The target is a DUF2249 domain-containing protein from unclassified Gammaproteobacteria.

Target sequence: MRAKEITLDACDLEPPEPYELATAALKNLQPGEYVRLLIPRQPRILYPWLAEHSFMATTRRINDELFEIFIWAGHDTDTGSEINHMLK

Starting minibinder sequence: NEIVDLYFEILDKNEELREEFKKMAKRLKEKGYLDNPGIIAYAFQDIKDKVFGIIAEKLGIKEVKDGLDLFFLLEPEIKKEFQKKMKEKILQ

This is the structural model for those sequences.
């Protein structure tokens, strides 16, 4: 995998810190990078912000208390293809 | 709007939710987050789920999974009214 992962572990953070952490990292996202967000509950308020800023996301539920959200720039199709292949 | 007015009535009458709201509002003011609508919206996600859940029960709305479902189904103009009143409440 050539894309570089930026891992954000928000499992011990209190609101609104997970949102602040994710949006800050995404504003600085470079070509070939993606965010992997680990969070105990699905951040439903984050998804409209992602769409508004043209980010793509794929969410995996690991268990009842852990979600994995992969986020990349929508125009970075090479990174998106690598993520989709990895998650097959 | 009647749903928006009911939200704040319920919030004001429930001591636990009112104190949770005040605590988060104080945190947002101290951290300087009041110019970021997304941070505000995320900060109050749990309180919204609880209060809109109560509204769904009171009004007999059965097509929603939880309070956040009801919030997301609101017309855009009603959401704007809610956001405005939310910010006014935070600044009180």
């Amino acid at each position: 995998m050539r894309a570089k992962e930026i891992t954000l572990d928000a499992c011990d953070l209190e609101p609104p810190e997970p949102y602040e952490l994710a949006t800050a990292a995404l504003k600085n996202l470079q070509p070939g990078e993606y965010v992997r967000l680990l969070i105990p509950r699905q951040p439903r308020i984050l998804y409209p912000w992602l769409a508004e800023h043209s980010f793509m996301a794929t969410t995996r539920r690991i268990n009842d208390e852990l979600f994995e959200i992969f986020i990349w720039a929508g125009h970075d199709t090479d990174t998106g293809s690598e993520i989709n292949h990895m998650l097959k | 709007n009647e749903i928006v007015d009911l939200y704040f009535e319920i919030l004001d009458k429930n001591e636990e939710l009112r104190e949770e709201f005040k605590k988060m509002a104080k945190r947002l003011k101290e951290k300087g987050y009041l110019d970021n609508p997304g941070i505000i919206a995320y900060a109050f996600q749990d309180i919204k789920d609880k209060v809109f859940g109560i509204i769904a029960e009171k009004l007999g709305i059965k097509e929603v999974k939880d309070g956040l479902d009801l919030f997301f189904l609101l017309e855009p103009e009603i959401k704007k009214e809610f956001q405005k009143k939310m910010k006014e409440k935070i600044l009180q």

Every structure and binding outcome here is a prediction drawn from a modelled interface, not a measurement.

What happens to predicted affinity when D69R is introduced into the binder?

It falls sharply. In the starting design, which serves as the baseline, D69 on the binder's fourth helix forms a salt bridge with target R44. Arginine replaces that negative partner with another positive charge, so repulsion is a likely cause. The mutant cannot be placed reliably on the target, and D69 stays.

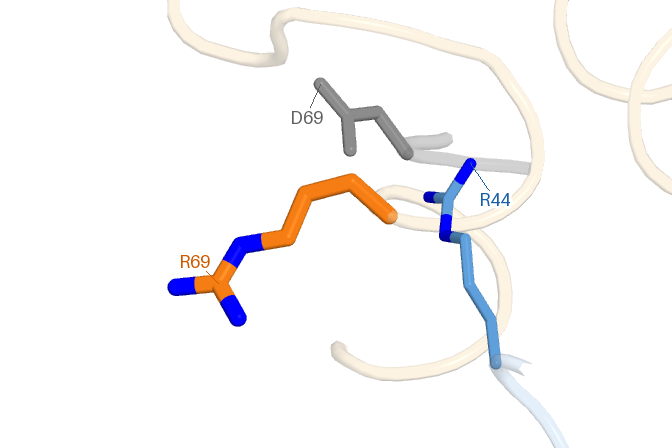
D69R beside target R44, with the old side chain in gray, the new one in orange and the target in blue. Only one of the repeated predictions is pictured each time, with dashes for its possible hydrogen bonds; some don't hold up in repeat predictions, and the text doesn't count them.

Does predicted binding rise after L68V?

No, it falls. Binder L68, also on helix 4, packs against target R44, and valine still does. Valine is shorter and less suited to a helix, which may loosen the fit, although the contacts alone do not explain the loss. The baseline keeps its leucine.

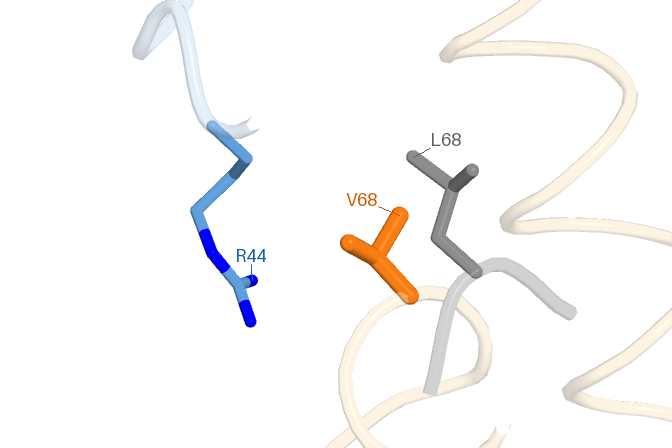
L68V shown with target R44.

Is Y42Q expected to hold the target more firmly than the baseline does?

No, far less firmly. Binder Y42 extends from helix 3 to lie against target P15, P16, P18, Y19, P43 and I45. This largely nonpolar patch suits an aromatic ring, which can stack against prolines. A flexible, polar glutamine probably covers it poorly, and no trustworthy bound arrangement emerges. The mutation is dropped.

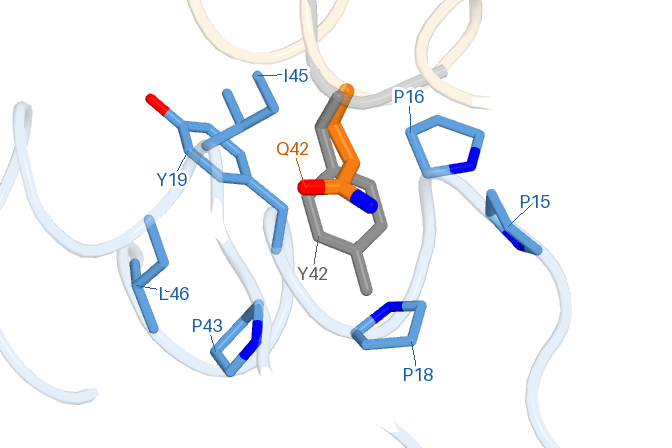
Y42Q among target P15, P16, P18, Y19, P43 and I45.

What does Y42K do to modelled binding?

It impairs binding severely. Lysine removes the same ring from the binder and offers a charged group to the target's proline-rich patch. Burying that charge would plausibly be costly, but the mutant's position is too uncertain to assign new contacts. Tyrosine remains.

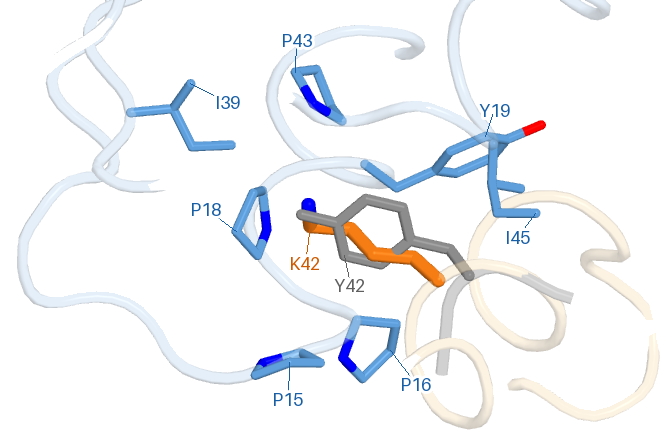
Y42K laid onto the baseline's pose, with target P15, P16, P18, Y19, P43 and I45.

Is F72Q a predicted upgrade?

No, it is a large downgrade. Binder F72, on helix 4, rests against target R44 and I45, and with glutamine there is no dependable model of the complex. The likely lesson is that the isoleucine and the hydrocarbon stretch of the arginine prefer a nonpolar neighbor to an amide. The baseline is unchanged.

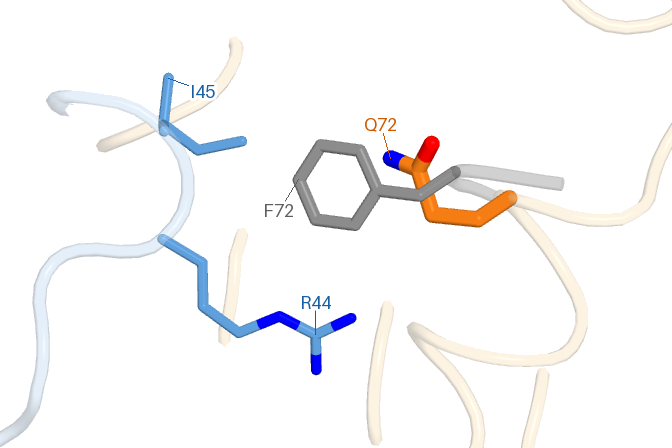
F72Q next to target R44 and I45.

How does predicted affinity respond when the binder takes on I47T?

It rises. Position 47 lies on helix 3, and neither isoleucine nor the smaller, more polar threonine makes lasting contact with the target. The contacts therefore do not explain the gain, which might come from a change in how the binder's own helices settle. I47T joins the baseline.

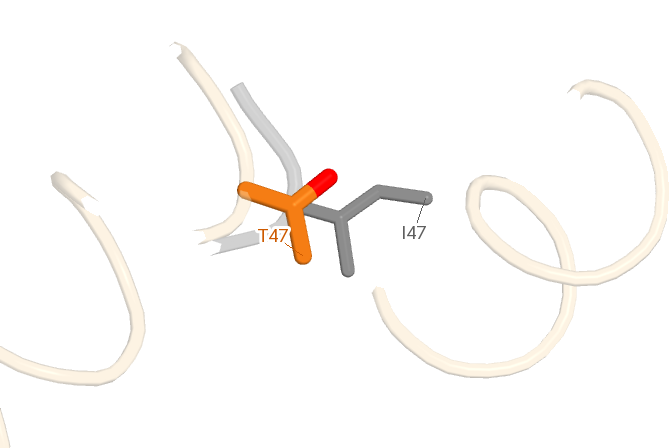
I47T on the binder, with no target residue near enough to draw.

Does modelled binding rise after Q45F?

No, it falls steeply. In the current baseline, Q45 on helix 3 hydrogen bonds to the backbone of target Q42, R44 and I45, and also packs against that isoleucine. Phenylalanine cannot make those bonds and adds bulk, either of which could explain why the mutant finds no convincing placement. Glutamine is retained.

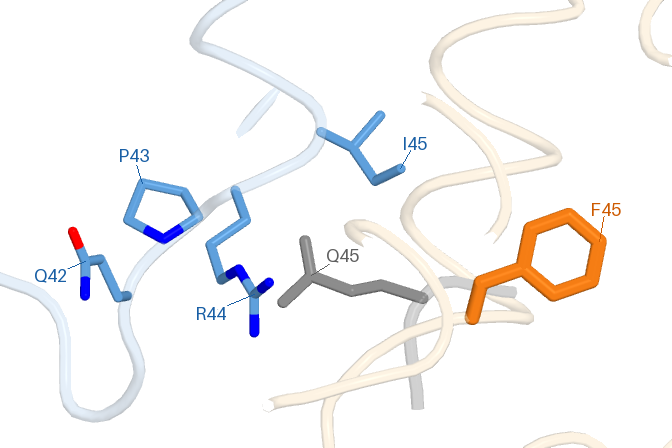
Q45F laid onto the baseline's pose, with target Q42, P43, R44 and I45.

Would R27K be expected to leave the target more firmly bound?

No, about as firmly. Binder R27, on helix 2, forms a salt bridge with target E17 and a hydrogen bond to the backbone of target P15. Lysine keeps the hydrogen bond and pairs with target E14 instead, apparently an even trade between acidic partners. The baseline stays as it is.

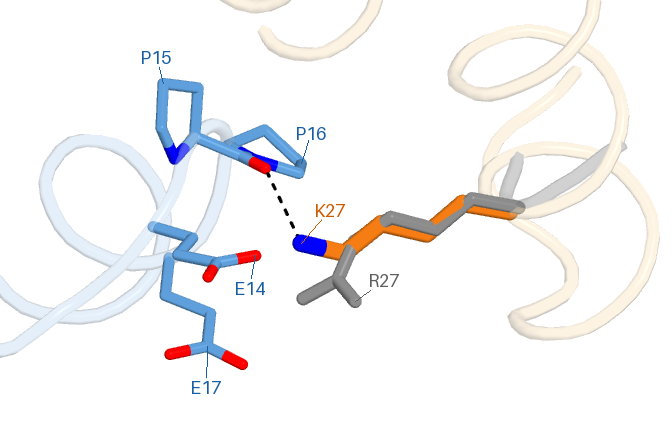
R27K alongside target E14, P15, P16 and E17.

What effect does Y33D/G38D have on predicted binding?

It greatly impairs binding. Binder Y33, in a loop, packs against target P16 and E20 and hydrogen bonds to the latter. Aspartate loses these contacts and puts a negative charge near that glutamate. On helix 3, binder G38 only grazes target Y19 and I45, whereas D38 packs against Y19 and hydrogen bonds to it. Binder A41 also gains contact with target I45. Lost packing and charge repulsion may outweigh these gains, but the two mutations cannot be judged separately. Neither is kept.

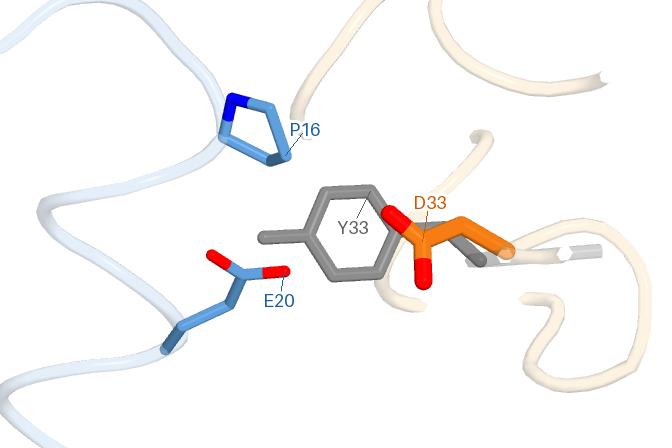
Y33D with target P16 and E20.

Is R27K/K48I an upgrade in predicted binding?

Yes, it is an upgrade. Binder K27 keeps the hydrogen bond to the backbone of target P15 but lacks arginine's salt bridge with target E17. On helix 3, K48 brushes target I45, while I48 has no persistent target contact. Elsewhere, binder A41 and F71 come to pack against target I45, suggesting a closer fit around it. Because R27K alone made little difference, the gain probably depends on K48I, by itself or in combination. Both mutations enter the baseline.

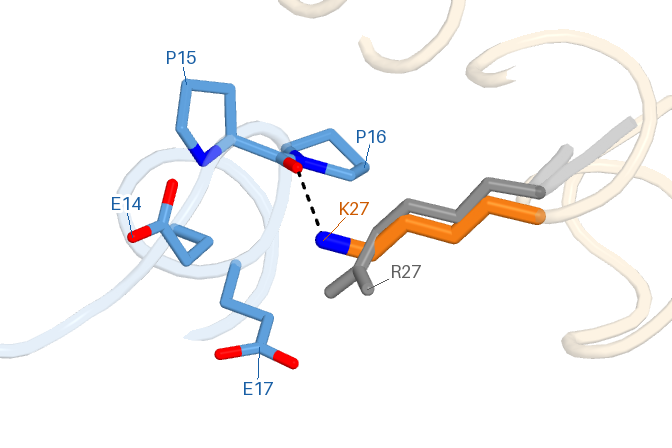
R27K in the double mutant, with target E14, P15, P16 and E17.

What happens to computed affinity when M24I is introduced?

It falls. Binder M24, on helix 2, packs against target P15, a contact that isoleucine does not sustain. Binder L28 also loses target P16, and binder Q45 loses its hydrogen bond to the backbone of target Q42. Methionine's long, flexible chain may reach where a shorter, branched one cannot. It stays in place.

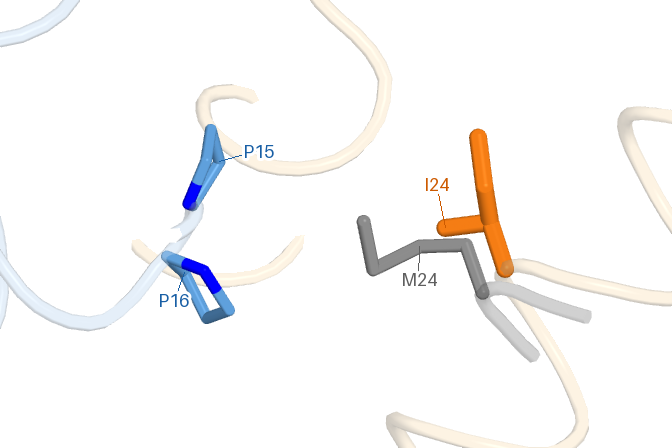
M24I near target P15 and P16.

Does predicted binding increase with Y42V?

No, it decreases. Valine on the binder still meets target P16, Y19 and I45, but gives up the tyrosine's contacts with target P15, P18 and P43. Binder M24 and L28 lose their proline contacts too, and binder Q45 no longer bonds to the backbone of target Q42. A small nonpolar side chain seems tolerable here, yet unable to span the patch. The baseline keeps Y42.

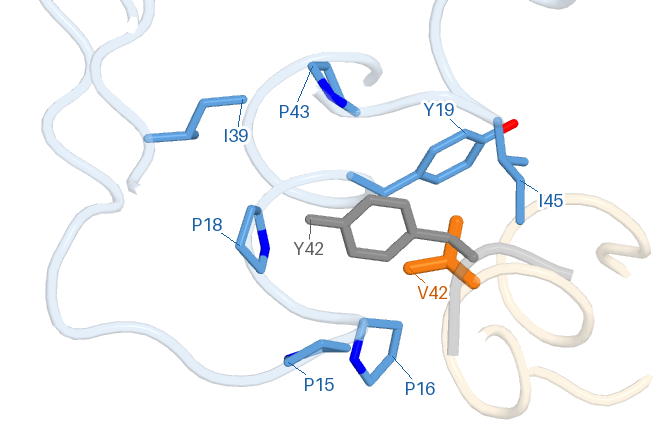
Y42V among target P15, P16, P18, Y19, P43 and I45.

Is the L28F mutant predicted to grip the target more firmly than the baseline?

No, roughly as firmly. Binder L28, on helix 2, lies against target P16, whereas the larger phenylalanine makes no stable target contact. Binder Q45 also loses its hydrogen bonds to the backbone of target Q42, R44 and I45. The contacts do not reveal why these losses cost so little. L28F is not adopted.

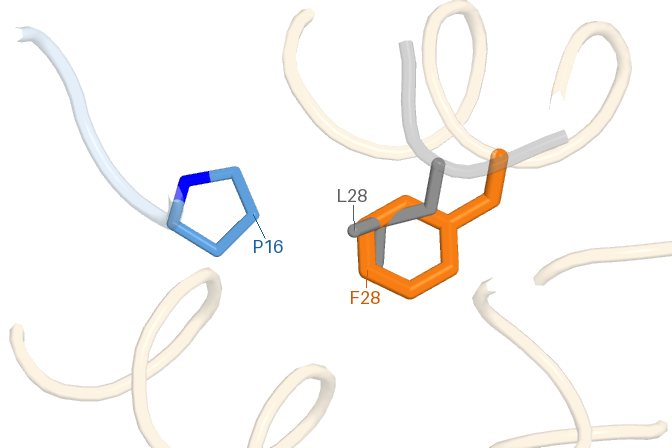
L28F shown with target P16.

What does K27V do to computed binding?

It leaves binding essentially unchanged. The binder's lysine hydrogen bonds to the backbone of target P15, while valine merely skims target P16. This suggests that neither that bond nor a positive charge at this spot on helix 2 is essential. The baseline retains K27.

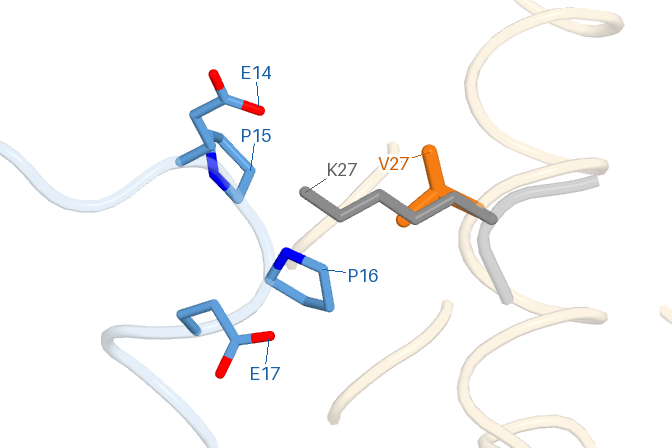
K27V beside target E14, P15, P16 and E17.

Is G38A expected to be an upgrade?

No, it is a downgrade. Binder G38 makes only glancing contact with target Y19 and I45, and alanine adds a methyl group that packs against Y19. An added contact need not help: a side chain here may keep helix 3 from settling close to the target, though the contacts do not establish this. Glycine stays.

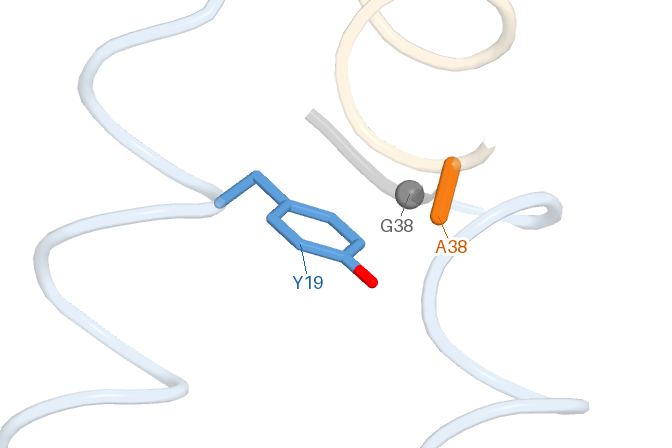
G38A next to target Y19.

What becomes of predicted affinity when the binder carries D69N?

It holds steady. In this baseline, binder D69 is only in marginal contact with target R44, and the similarly sized, neutral asparagine behaves the same way. Set beside D69R, this suggests that losing the negative charge is tolerable while adding a long, positive side chain is not, although the two mutants come from different baselines. D69 is kept.

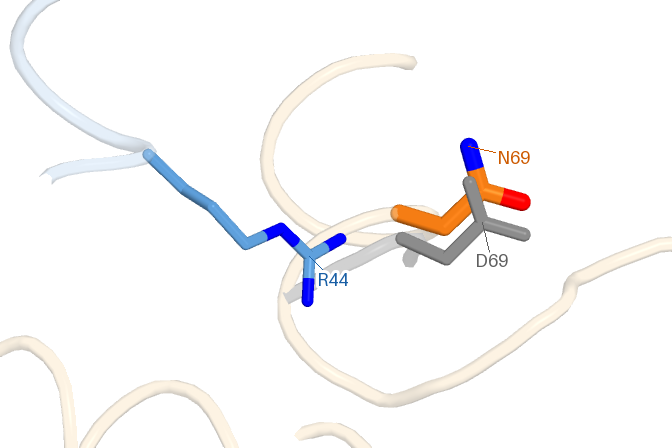
D69N shown with target R44.

Does computed binding rise after F72L?

Yes, it rises. Binder F72 packs against target R44, I45 and P48, all of which leucine touches only lightly. Binder L68 gains contact with target I45, while binder M24 loses target P15 and binder Q45 loses its backbone hydrogen bonds to target Q42 and R44. These changes do not clearly explain the gain. Unlike glutamine, leucine keeps the site nonpolar, and its smaller size may let helix 4 seat more comfortably. F72L is carried forward.

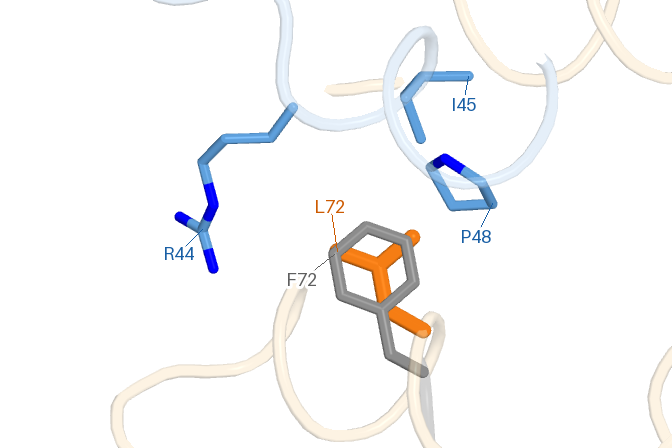
F72L with target R44, I45 and P48.

Does I39H leave the target more firmly bound in the prediction?

No, just about as firmly. Binder I39, on helix 3, packs against target P16, Y19 and E20, and histidine covers the same residues, which probably explains the tolerance. Meanwhile, binder K27 trades its hydrogen bond to target P15 for a salt bridge with target E14, and binder L68 loses target I45. The baseline keeps isoleucine.

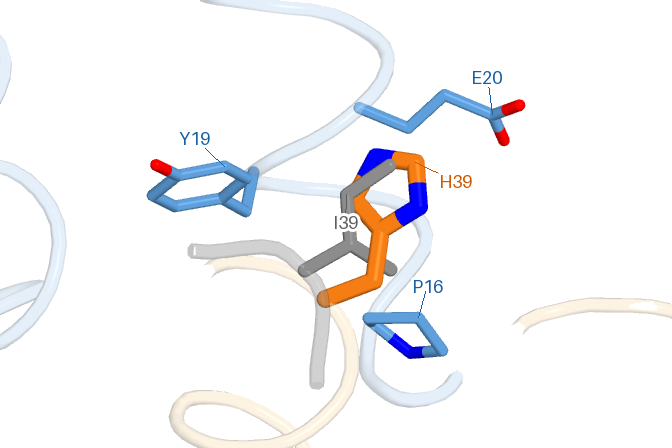
I39H beside target P16, Y19 and E20.

The best design overall carries R27K/I47T/K48I/F72L. It is predicted to bind far better than the starting design, and its interface is modelled with confidence.

Final sequence: NEIVDLYFEILDKNEELREEFKKMAKKLKEKGYLDNPGIIAYAFQDTIDKVFGIIAEKLGIKEVKDGLDLFLLLEPEIKKEFQKKMKEKILQ

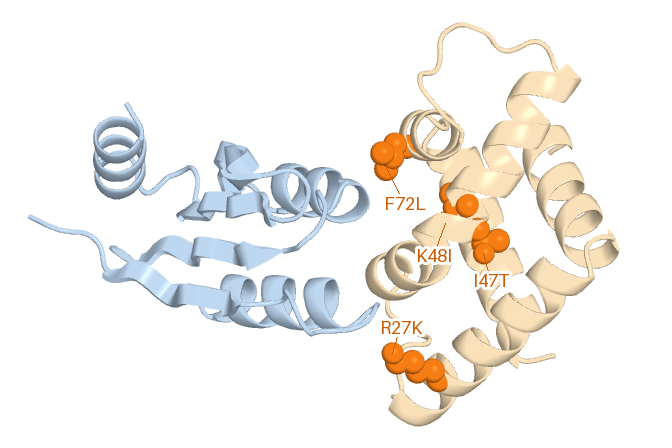
The whole final complex, with the target in pale blue, the binder in pale orange and the side chains of R27K/I47T/K48I/F72L as orange spheres.

The predictions favor a binder that covers the target's P15, P16, P18 and Y19 together with its P43 and I45. Binder Y42 spans both regions, and its ring does better than a polar, charged or small replacement. Binder L28, Y33, I39 and A43 surround target P16, while binder A41, L68 and F71 meet target I45. The final model also pairs binder K31, D46 and D66 with target E17, R41 and R44, respectively, though no mutant tests these salt bridges.

Elsewhere on the binder, the predictions prefer methionine to isoleucine at 24, glycine at 38, glutamine to phenylalanine at 45, and nonpolar leucine at 68 and 72. They also favor T47 and, alongside K27, I48, although neither 47 nor 48 stays in contact with the target. Positions 27, 28 and 39 tolerate the alternatives tried. The modelled results argue against a positive charge at 69 facing target R44, a polar amide at 72, and the pair of aspartates at 33 and 38 near target E20 and Y19.